Reshaping an antibody against ribonuclease C2

The target was guanyl-specific ribonuclease C2 from Aspergillus clavatus: DCDYTCGSHCYSASAVSDAQSAGYQLYSAGQSVGRSRYPHQYRNYEGFNFPVSGNYYEWPILSSGSTYNGGSPGADRVVFNDNDELAGLITHTGASGNGFVACSGW

The starting binder was an antibody Fv: VH: EVQLVQSGAEVKKPGESLKISCKGSGYDTSNLVVGWVRQMPGKGLEWMGDINVRKGNKYYSEKFKVQVTISADKSISTAYLQWSSLKASDTAMYYCARVAYPNSPYFDYWGQGTLVTVSS VL: DIVMTQTPLSLSVTPGQPASISCRSSQSLDRPFLDTELHWYLQKPGQSPQLLIYEVSTRFEGVPDRFSGSGSGTDFTLKISRVEAEDVGVYYCMQFGDILFTFGQGTKVEIK

Computed backbone of the complex, before any changes:
């Protein structure tokens, strides 16, 4: 069973928690990695109904299970807020252009 | 027809407050995102911030976040730009514009502009 | 923050001749597997800005074929193949590659 599904990618709750922790650690230190400087603010122009409020930040979650540390971010993101609360998972897979669609599970 | 209609020109004195508006109409406004753009006399365009009118999420340019307040009233599909204490340097044309998505964000429809003049 | 620099800042063009406007970013706007978030606007005299080209090279609806955009990395170009009187105004590039909207300083195009 997948706790979350982004396109064909299956994520467990623990994989999401691990990714979120890695992203929030960099966020709280004012640091980023990769050409697109993750984590960075996510504006939610798509209008997702996240269950938590606040400013949102996106961080790559990799289907390999590895923690993102630069390089290709893949299509999938964990979104968390200023208080290290999980907002949701979103993906470029199945979206038009540079947009996102919601992953299932949240 | 898709439209963004701004409130009229304002002539103010330094220290006065001001709230200008941008009302969206003519299309599905369930996820309307309005950006505010300043153009000082004879100068270029500067993004000030934006707001999702329905959701209330808002973001400011660092330059403007302590200078203005951005807000919205979703019941009338209206975004606002507000100063608590105007300065002469706030004299400018202020545009609102719709942020288009889901592709990459850009401004596809613009209001007519609100000229704000602040002088002693 | 990404800085956008336009050249030239002013351009006088004989009607019917081509024009070319350069926009350079202080860091690459390339995004692997995603469209580059670089756009062009025209502000005609006394009017609001209007979108011309989005995502480097895609013309917005109603924009004539004489306008084209190109570029990658840090260097982008807007070309007008045959300038007409209605093309006068100030042209701006704008980027969102760092989740901030940043305009270039503008290029004024006029007919001589």
């Amino acid at each position: 069973d997948c706790d979350y599904t982004c396109g064909s990618h299956c994520y467990s709750a623990s994989a999401v928690s691990d990714a979120q922790s890695a992203g929030y650690q960099l966020y709280s230190a004012g640091q980023s990695v990769g050409r697109s400087r993750y984590p960075h603010q996510y504006r939610n122009y798509e209008g997702f109904n996240f269950p938590v409020s606040g400013n949102y930040y996106e961080w790559p979650i990799l289907s390999s299970g590895s923690t993102y540390n630069g390089g290709s971010p893949g299509a999938d993101r964990v979104v968390f807020n200023d208080n290290d609360e999980l907002a949701g998972l979103i993906t470029h897979t199945g979206a038009s252009g540079n947009g996102f669609v919601a992953c299932s599970g949240w | 027809e898709v439209q963004l209609v701004q409130s009229g020109a304002e002539v103010k004195k330094p220290g006065e407050s001001l709230k200008i508006s941008c009302k969206g109409s003519g299309y599905d406004t369930s996820n309307l995102v309005v950006g505010w753009v300043r153009q000082m006399p004879g100068k270029g365009l500067e993004w000030m911030g934006d707001i999702n009118v329905r959701k209330g999420n808002k973001y400011y340019s660092e330059k403007f976040k302590v200078q203005v307040t951005i807000s919205a009233d979703k019941s009338i599909s209206t975004a606002y730009l507000q100063w608590s204490s105007l300065k002469a340097s706030d004299t400018a044309m202020y545009y609102c514009a719709r942020v288009a998505y889901p592709n990459s964000p850009y401004f596809d429809y613009w209001g007519q502009g609100t000229l704000v003049t602040v002088s002693s | 923050d990404i800085v956008m620099t336009q050249t030239p800042l002013s351009l006088s063009v004989t009607p019917g001749q081509p024009a070319s406007i350069s926009c350079r970013s202080s860091q690459s706007l390339d995004r692997p597997f995603l469209d580059t978030e670089l756009h062009w606007y025209l502000q005609k005299p006394g009017q609001s800005p209007q979108l011309l080209i989005y995502e480097v090279s895609t013309r917005f609806e109603g924009v004539p074929d004489r306008f084209s955009g190109s570029g990658s990395g840090t260097d982008f170009t807007l070309k007008i193949s045959r300038v007409e009187a209605e093309d006068v105004g100030v042209y701006y590039c704008m980027q969102f590659g760092d989740i901030l909207f940043t305009f270039g300083q503008g290029t004024k195009v006029e007919i001589k």

The site lay mostly in loops. Here HC and LC mark the antibody's heavy and light chains, unmarked residues are the target's, and numbering runs sequentially along each chain. At the start, Y45 was surrounded by HC V33, HC D50, HC V99, HC Y101, HC P105, LC F96 and LC F101. R43 formed a salt bridge with HC D50, while CDR-L1 met N98. All structures and binding effects described here were computed, and none was measured in a laboratory.

The first variant, HC N31→Q with HC Y101→L, was predicted to bind less tightly than the starting design, which remained the current lead. HC N31 in CDR-H1 had hydrogen-bonded to the Y45 backbone, and HC Y101 in CDR-H3 had rested against Y45 and E46. The variant could not be placed reliably, so a mismatched longer amide or a missing aromatic ring were only possible explanations.

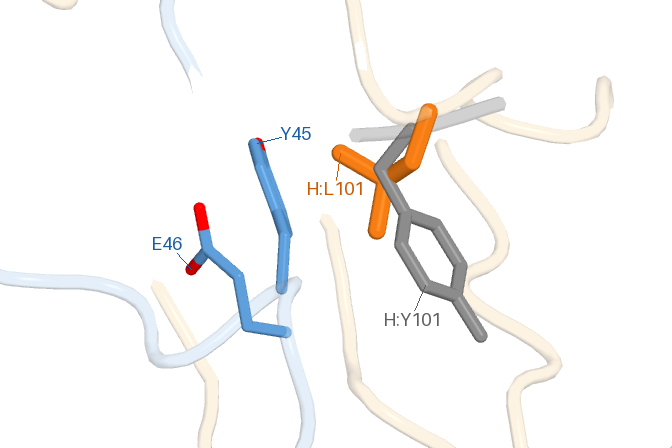
HC Y101→L beside Y45 and E46, with the old side chain gray, the new one orange and target residues blue. In every panel, a dashed line is a polar contact in that particular model; the text follows the consensus of the predictions, so the two can differ.

The variant with HC V33→L, HC N57→L and HC P102→L was compared with the current lead, and its predicted binding was worse. HC V33 had lain against Y45, whereas HC N57 had only grazed G54 and Y56, and HC P102 the loop around N98. No dependable pose emerged, though leucine may have crowded Y45.

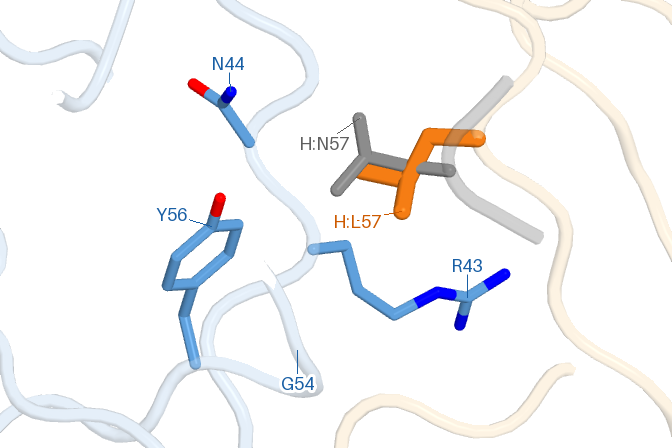
HC N57→L with R43, N44, G54 and Y56.

With HC P102→R and LC D35→N, predicted binding improved greatly. HC R102 hydrogen-bonded to S96 through its backbone, where proline had hardly made contact. Proline lacks a backbone NH and restricts the chain, so removing it may have let CDR-H3 settle against the target. LC N35 kept the backbone bond to N98, while HC W47 left R43 and LC Q27 lost its bond to R37. Both replacements entered the current lead.

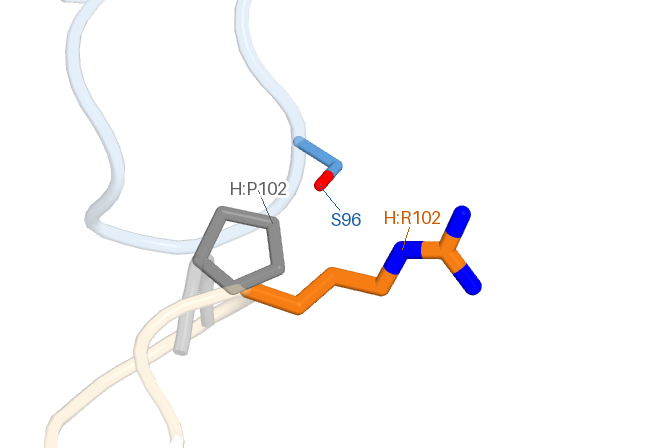
HC P102→R beside S96.

Combining HC V34→I, HC K55→V and LC I99→T yielded a binder expected to grip more firmly, and all three were carried forward. HC 34 had no steady contact in either form. HC V55 still lay against G47 but gave up lysine's hydrogen bond to N49; HC R54 now bonded to N49 and the G47 backbone, and HC N57 to N44. In CDR-L3, LC T99 kept the backbone bond to R43 but shed the packing on H40 and Q41. Smaller side chains may have let their neighbors fit better, though no single replacement could be credited.

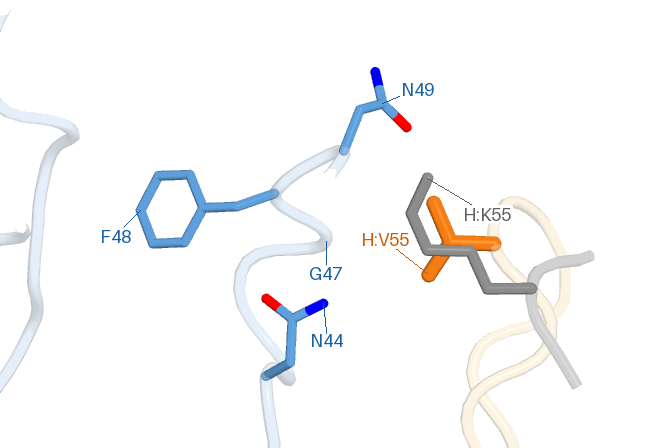
HC K55→V with N44, G47, F48 and N49.

The LC L34→V, LC N35→G and LC L100→E variant was predicted to bind far less tightly than the current lead. LC L34 had covered H92 and N98, but the shorter valine scarcely reached N98, and LC G35 lost the backbone bond to it. LC 100 only brushed R43 either way. A shorter, more flexible set of residues probably loosened CDR-L1's hold, and HC Y101 also shifted from Y45 and E46 to N98.

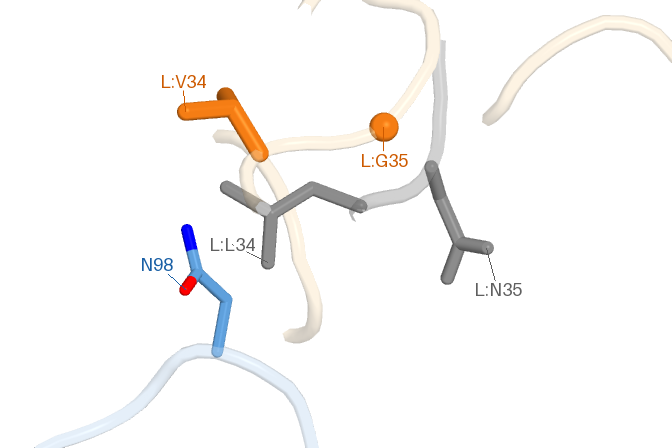
LC L34→V and LC N35→G near N98, with the old binder laid onto the new pose.

When HC R102→T, LC D30→Q and LC T99→Q were assessed together, modelled binding was worse. HC T102 preserved the backbone bond to S96, and LC Q99 preserved the one to R43 while adding contact with H40. LC Q30 lost a faint contact with R35, LC P32 came away from R35, and LC F33 left S72 and P73. That retreat of CDR-L1 may have been the cost.

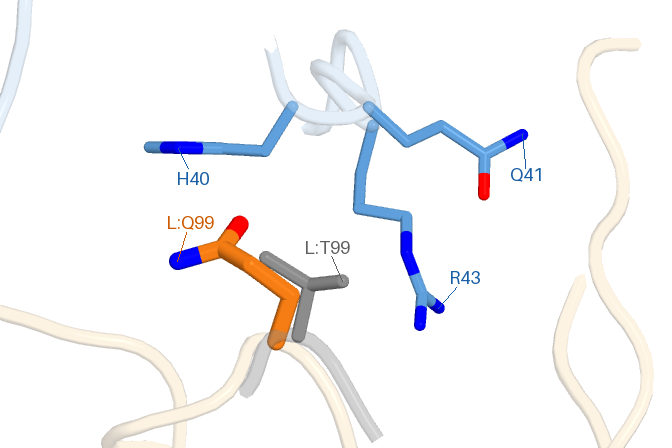
LC T99→Q with H40, Q41 and R43.

With HC V55→K, LC N35→D and LC T99→I, computed binding weakened sharply. These starting residues restored the HC K55 bond to N49 and the LC I99 packing on H40 and Q41, while LC D35 still bonded to N98. However, HC R54 lost its bonds to G47 and N49, and HC N31 its bond to the E46 backbone. The recovered contacts apparently came at the expense of more useful ones.

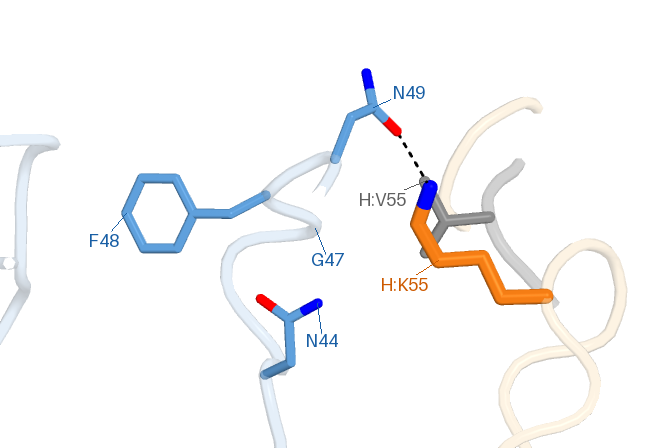
HC V55→K with N44, G47, F48 and N49.

HC N52→Y with HC Y59→Q gave a binder predicted to grip far less firmly. In CDR-H2, HC N52 had bonded to the Y45 backbone, while HC Y59 had lain against Q41 and R43 and bonded to the backbones of Y42 and R43. The new pose was uncertain, but tyrosine may have been too bulky for asparagine's place near the target backbone.

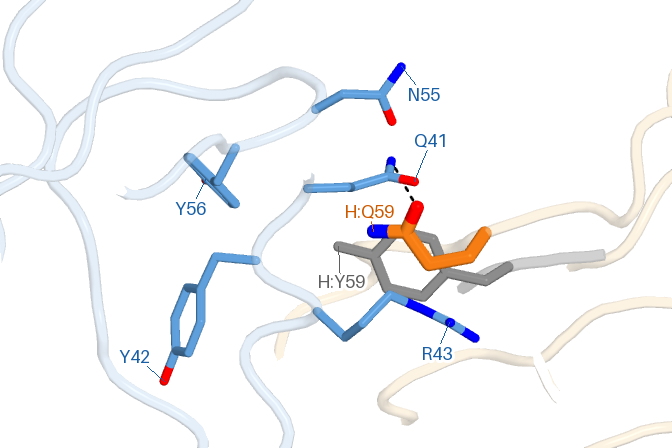
HC Y59→Q with Q41, Y42, R43 and Y56.

The HC V33→Y and HC Y101→I variant was expected to bind much less tightly than the current lead. HC Y33 reached beyond Y45 to touch R43 and N44 and bond to the R43 backbone, while HC I101 kept Y45 but lost E46. Meanwhile, HC D50 lost both its hydrogen bond and its packing with Y45. The added contacts seemed a poor trade for disturbing the pocket around that ring.

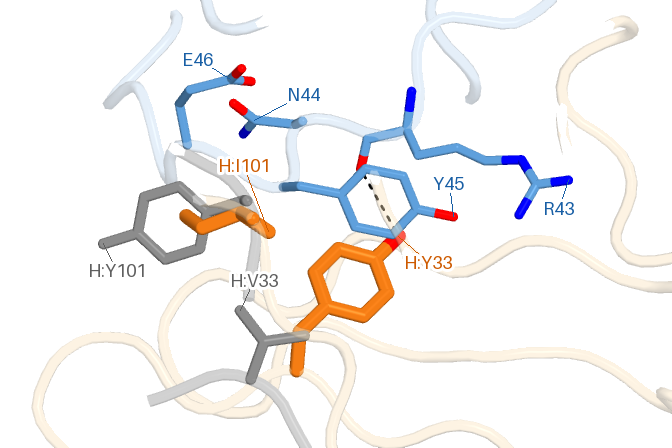
HC V33→Y and HC Y101→I with R43, N44, Y45 and E46.

HC N31→F alone was weighed against the current lead, and its predicted binding was worse. Asparagine had hydrogen-bonded to the backbones of Y45 and E46. Phenylalanine's side chain cannot do that, and it found no steady contact. HC R54 also lost N49, and gains elsewhere did not compensate, suggesting that this position needed its small polar group.

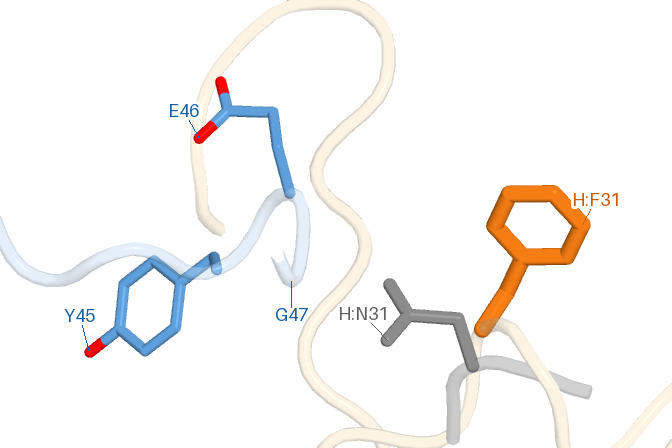
HC N31→F beside Y45, E46 and G47.

With HC Y59→E, modelled binding improved, and this variant became the current lead. Glutamate gave up tyrosine's bonds to the target backbone, but hydrogen-bonded to Q41 and stayed against R43. Salt bridges appeared from HC D50 to R43 and from LC D30 to R35, and LC T99 settled against R43. Negative charge plausibly suited the surroundings of that arginine, although HC E59 made no salt bridge itself in this pose.

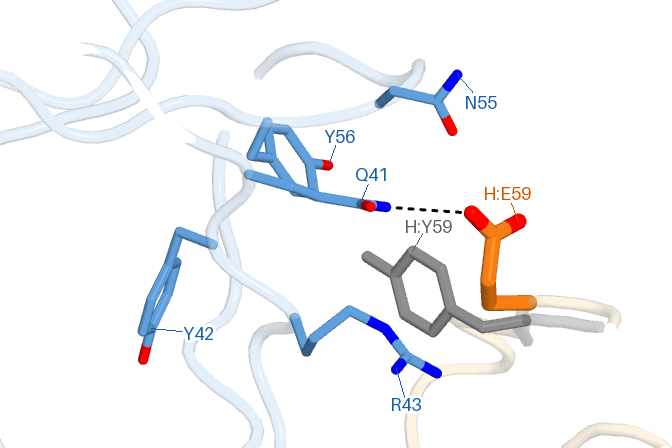
HC Y59→E with Q41, Y42, R43 and Y56.

HC R54→K, LC N35→S and LC T99→N produced a binder computed to hold far less firmly. All three retained their hydrogen bonds, to G47, N98 and R43 respectively, and LC N99 added one to the Q41 backbone. Yet HC K54 no longer packed against G47, nor LC N99 against R43, and CDR-H3 lost bonds to S96. Preserving local hydrogen bonds was apparently not enough to preserve the fit.

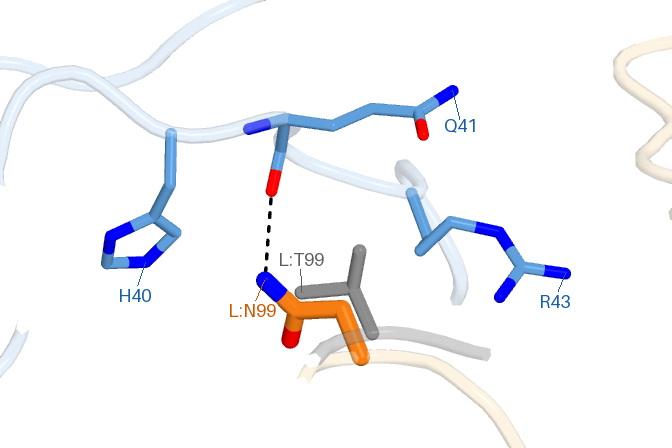
LC T99→N with H40, Q41 and R43.

The HC Y101→M and LC D30→Y variant was predicted to bind less tightly than the current lead. Methionine still touched Y45 and E46, while LC Y30 traded the salt bridge with R35 for simple packing. R43 switched its salt bridge from HC D50 to HC E59, and HC N52 lost its bond to Y45. Either the missing ring at HC 101 or the missing charge at LC 30 could have mattered.

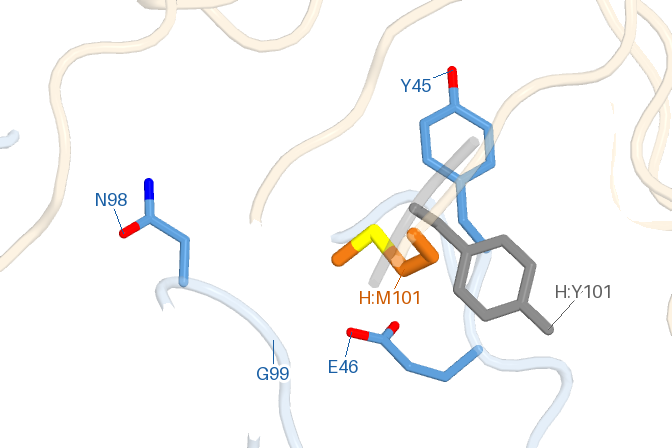
HC Y101→M with Y45, E46, N98 and G99.

The combination of LC N35→D, LC G97→V and LC T99→P was judged far worse in predicted binding. LC N35 and LC T99 had made backbone bonds to N98 and R43, while LC G97 had no steady contact. No trustworthy pose was found. Proline's missing backbone NH may have broken the R43 bond, or valine may have strained CDR-L3 where glycine had fitted.

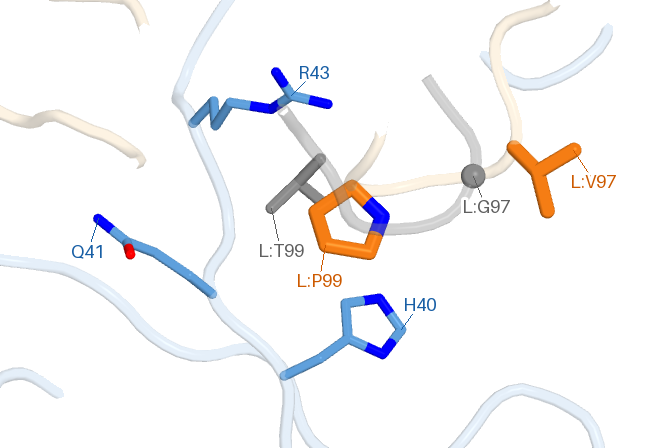
LC T99→P and LC G97→V with H40, Q41 and R43.

With LC Q27→Y, predicted binding held about steady, and the replacement was not kept. Tyrosine hydrogen-bonded to R37, as glutamine did in the current lead, and also lay against it. The LC D30 salt bridge with R35 disappeared, perhaps offsetting the added packing.

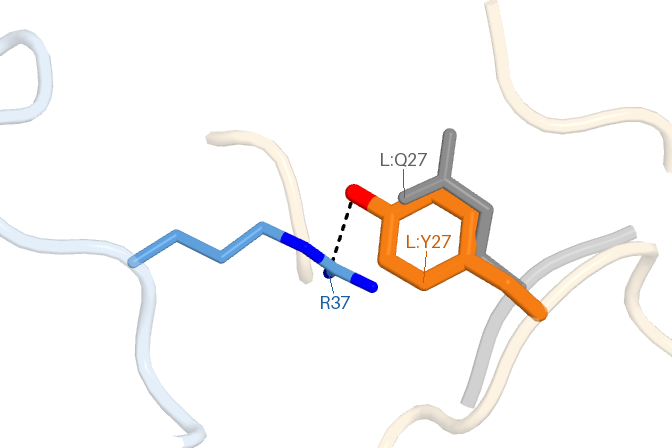
LC Q27→Y beside R37.

LC N35→D alone yielded a binder expected to grip about as firmly, so the current lead kept asparagine. The bond to N98 came from the binder's backbone and survived, while HC R102 gained a backbone bond with G99 and HC E59 lost its bond to Q41. This tie suggested that HC P102→R had supplied the earlier large gain, although the background had since changed.

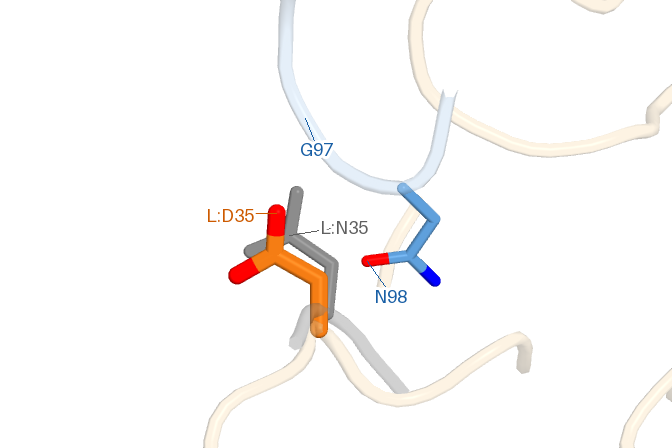
LC N35→D beside G97 and N98.

The HC N57→S, HC N103→Y and LC T99→L variant was predicted to bind far less tightly. HC N57 had touched and hydrogen-bonded to N44, HC N103 had bonded to S96 and, backbone to backbone, to N98, and LC T99 had held R43. The variant had no reliable placement, leaving it unclear which of these three patches suffered.

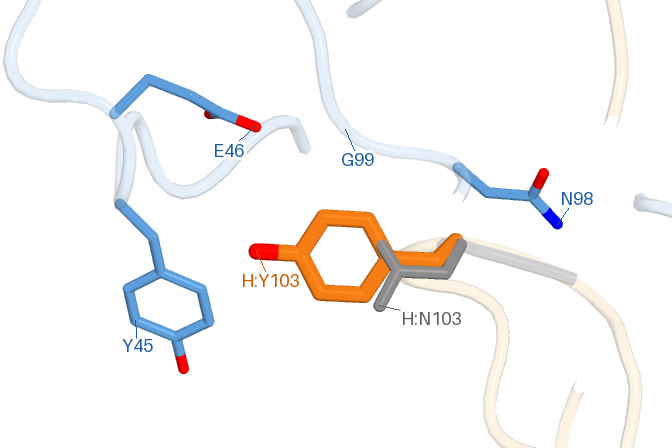
HC N103→Y with Y45, E46, N98 and G99, the old binder laid onto the new pose.

HC D50→L with LC F33→M was set against the current lead, and its computed binding was far worse. HC D50 had linked two central residues, through a salt bridge to R43 and a hydrogen bond to Y45, and leucine's side chain could offer neither. LC F33 had rested on S72 and P73, where a flexible methionine might fit less well. Without a credible pose, both explanations remained inferences.

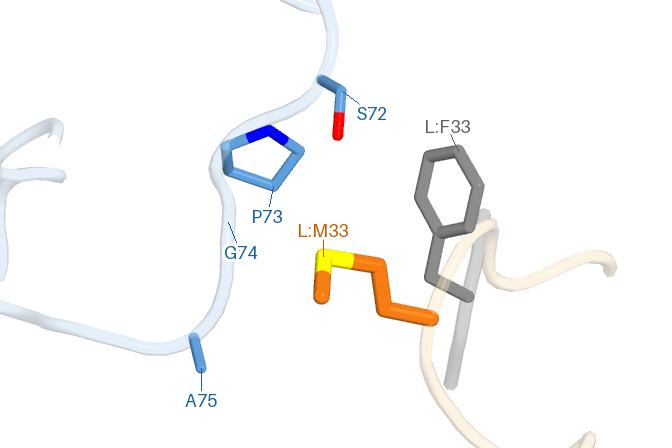
LC F33→M with S72, P73, G74 and A75.

With HC N57→E, HC N103→S and LC R31→L, predicted binding weakened greatly. The asparagines had engaged N44, S96 and N98, while LC R31 had only skimmed S36, Y38, H40 and N98. Again the complex could not be modelled with confidence. Both variants that replaced these asparagines fared badly, hinting that at least one amide mattered, though neither was changed alone.

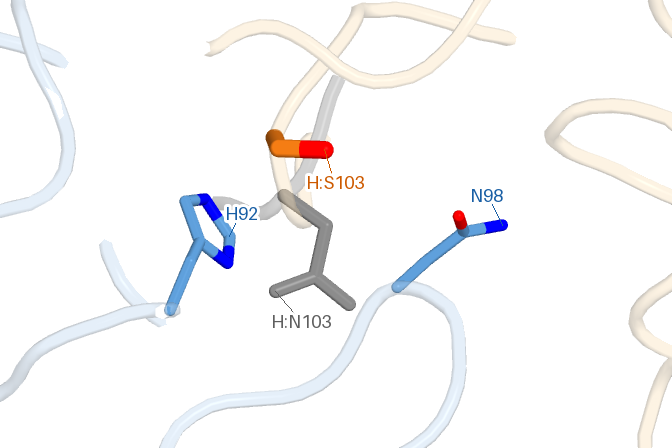
HC N103→S near H92 and N98, with the old binder laid onto the new pose.

The best design overall carried HC V34→I, HC K55→V, HC Y59→E, HC P102→R, LC D35→N and LC I99→T. It was predicted to bind far better than the start, with a confidently modelled interface.

Its sequence was: VH: EVQLVQSGAEVKKPGESLKISCKGSGYDTSNLVIGWVRQMPGKGLEWMGDINVRVGNKEYSEKFKVQVTISADKSISTAYLQWSSLKASDTAMYYCARVAYRNSPYFDYWGQGTLVTVSS VL: DIVMTQTPLSLSVTPGQPASISCRSSQSLDRPFLNTELHWYLQKPGQSPQLLIYEVSTRFEGVPDRFSGSGSGTDFTLKISRVEAEDVGVYYCMQFGDTLFTFGQGTKVEIK

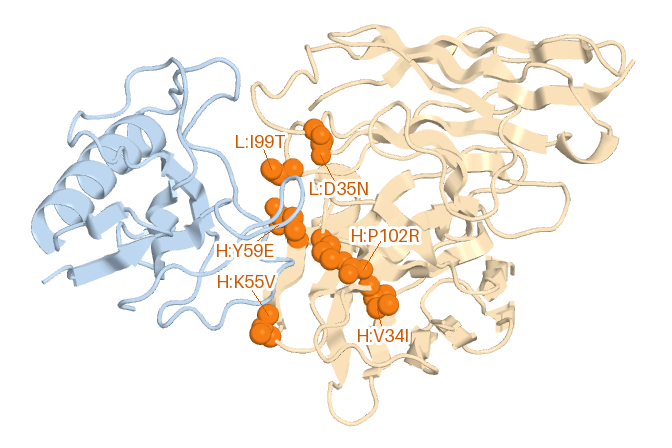
The whole final complex, with the target pale blue, the binder pale orange and side chains that differ from the start as orange spheres.

What did this target want from a binder? The predictions favored a snug pocket for Y45, with a small hydrophobic residue at HC 33, an aromatic ring at HC 101, and short amides at HC 31 and HC 52 to meet the target backbone. Around R43 they favored acids at HC 50 and HC 59 and a compact threonine at LC 99. Beside G47 they favored arginine at HC 54 with valine at HC 55, and beside N44, asparagine at HC 57.

Along S96 to N98, the favored designs offered a backbone free to hydrogen-bond at HC 102, asparagine at HC 103, leucine's reach at LC 34, and either asparagine or aspartate at LC 35. At the edge, they kept an acid at LC 30 for R35 and a ring at LC 33 for S72 and P73. Most of these preferences came from combined replacements, so the clearest were those tested alone, at HC 31 and HC 59. The predictions argued against adding bulk around Y45, exchanging hydrogen-bonding side chains for hydrophobic ones, trimming CDR-L1 where it met N98, and gaining one residue's contacts at the expense of its neighbors.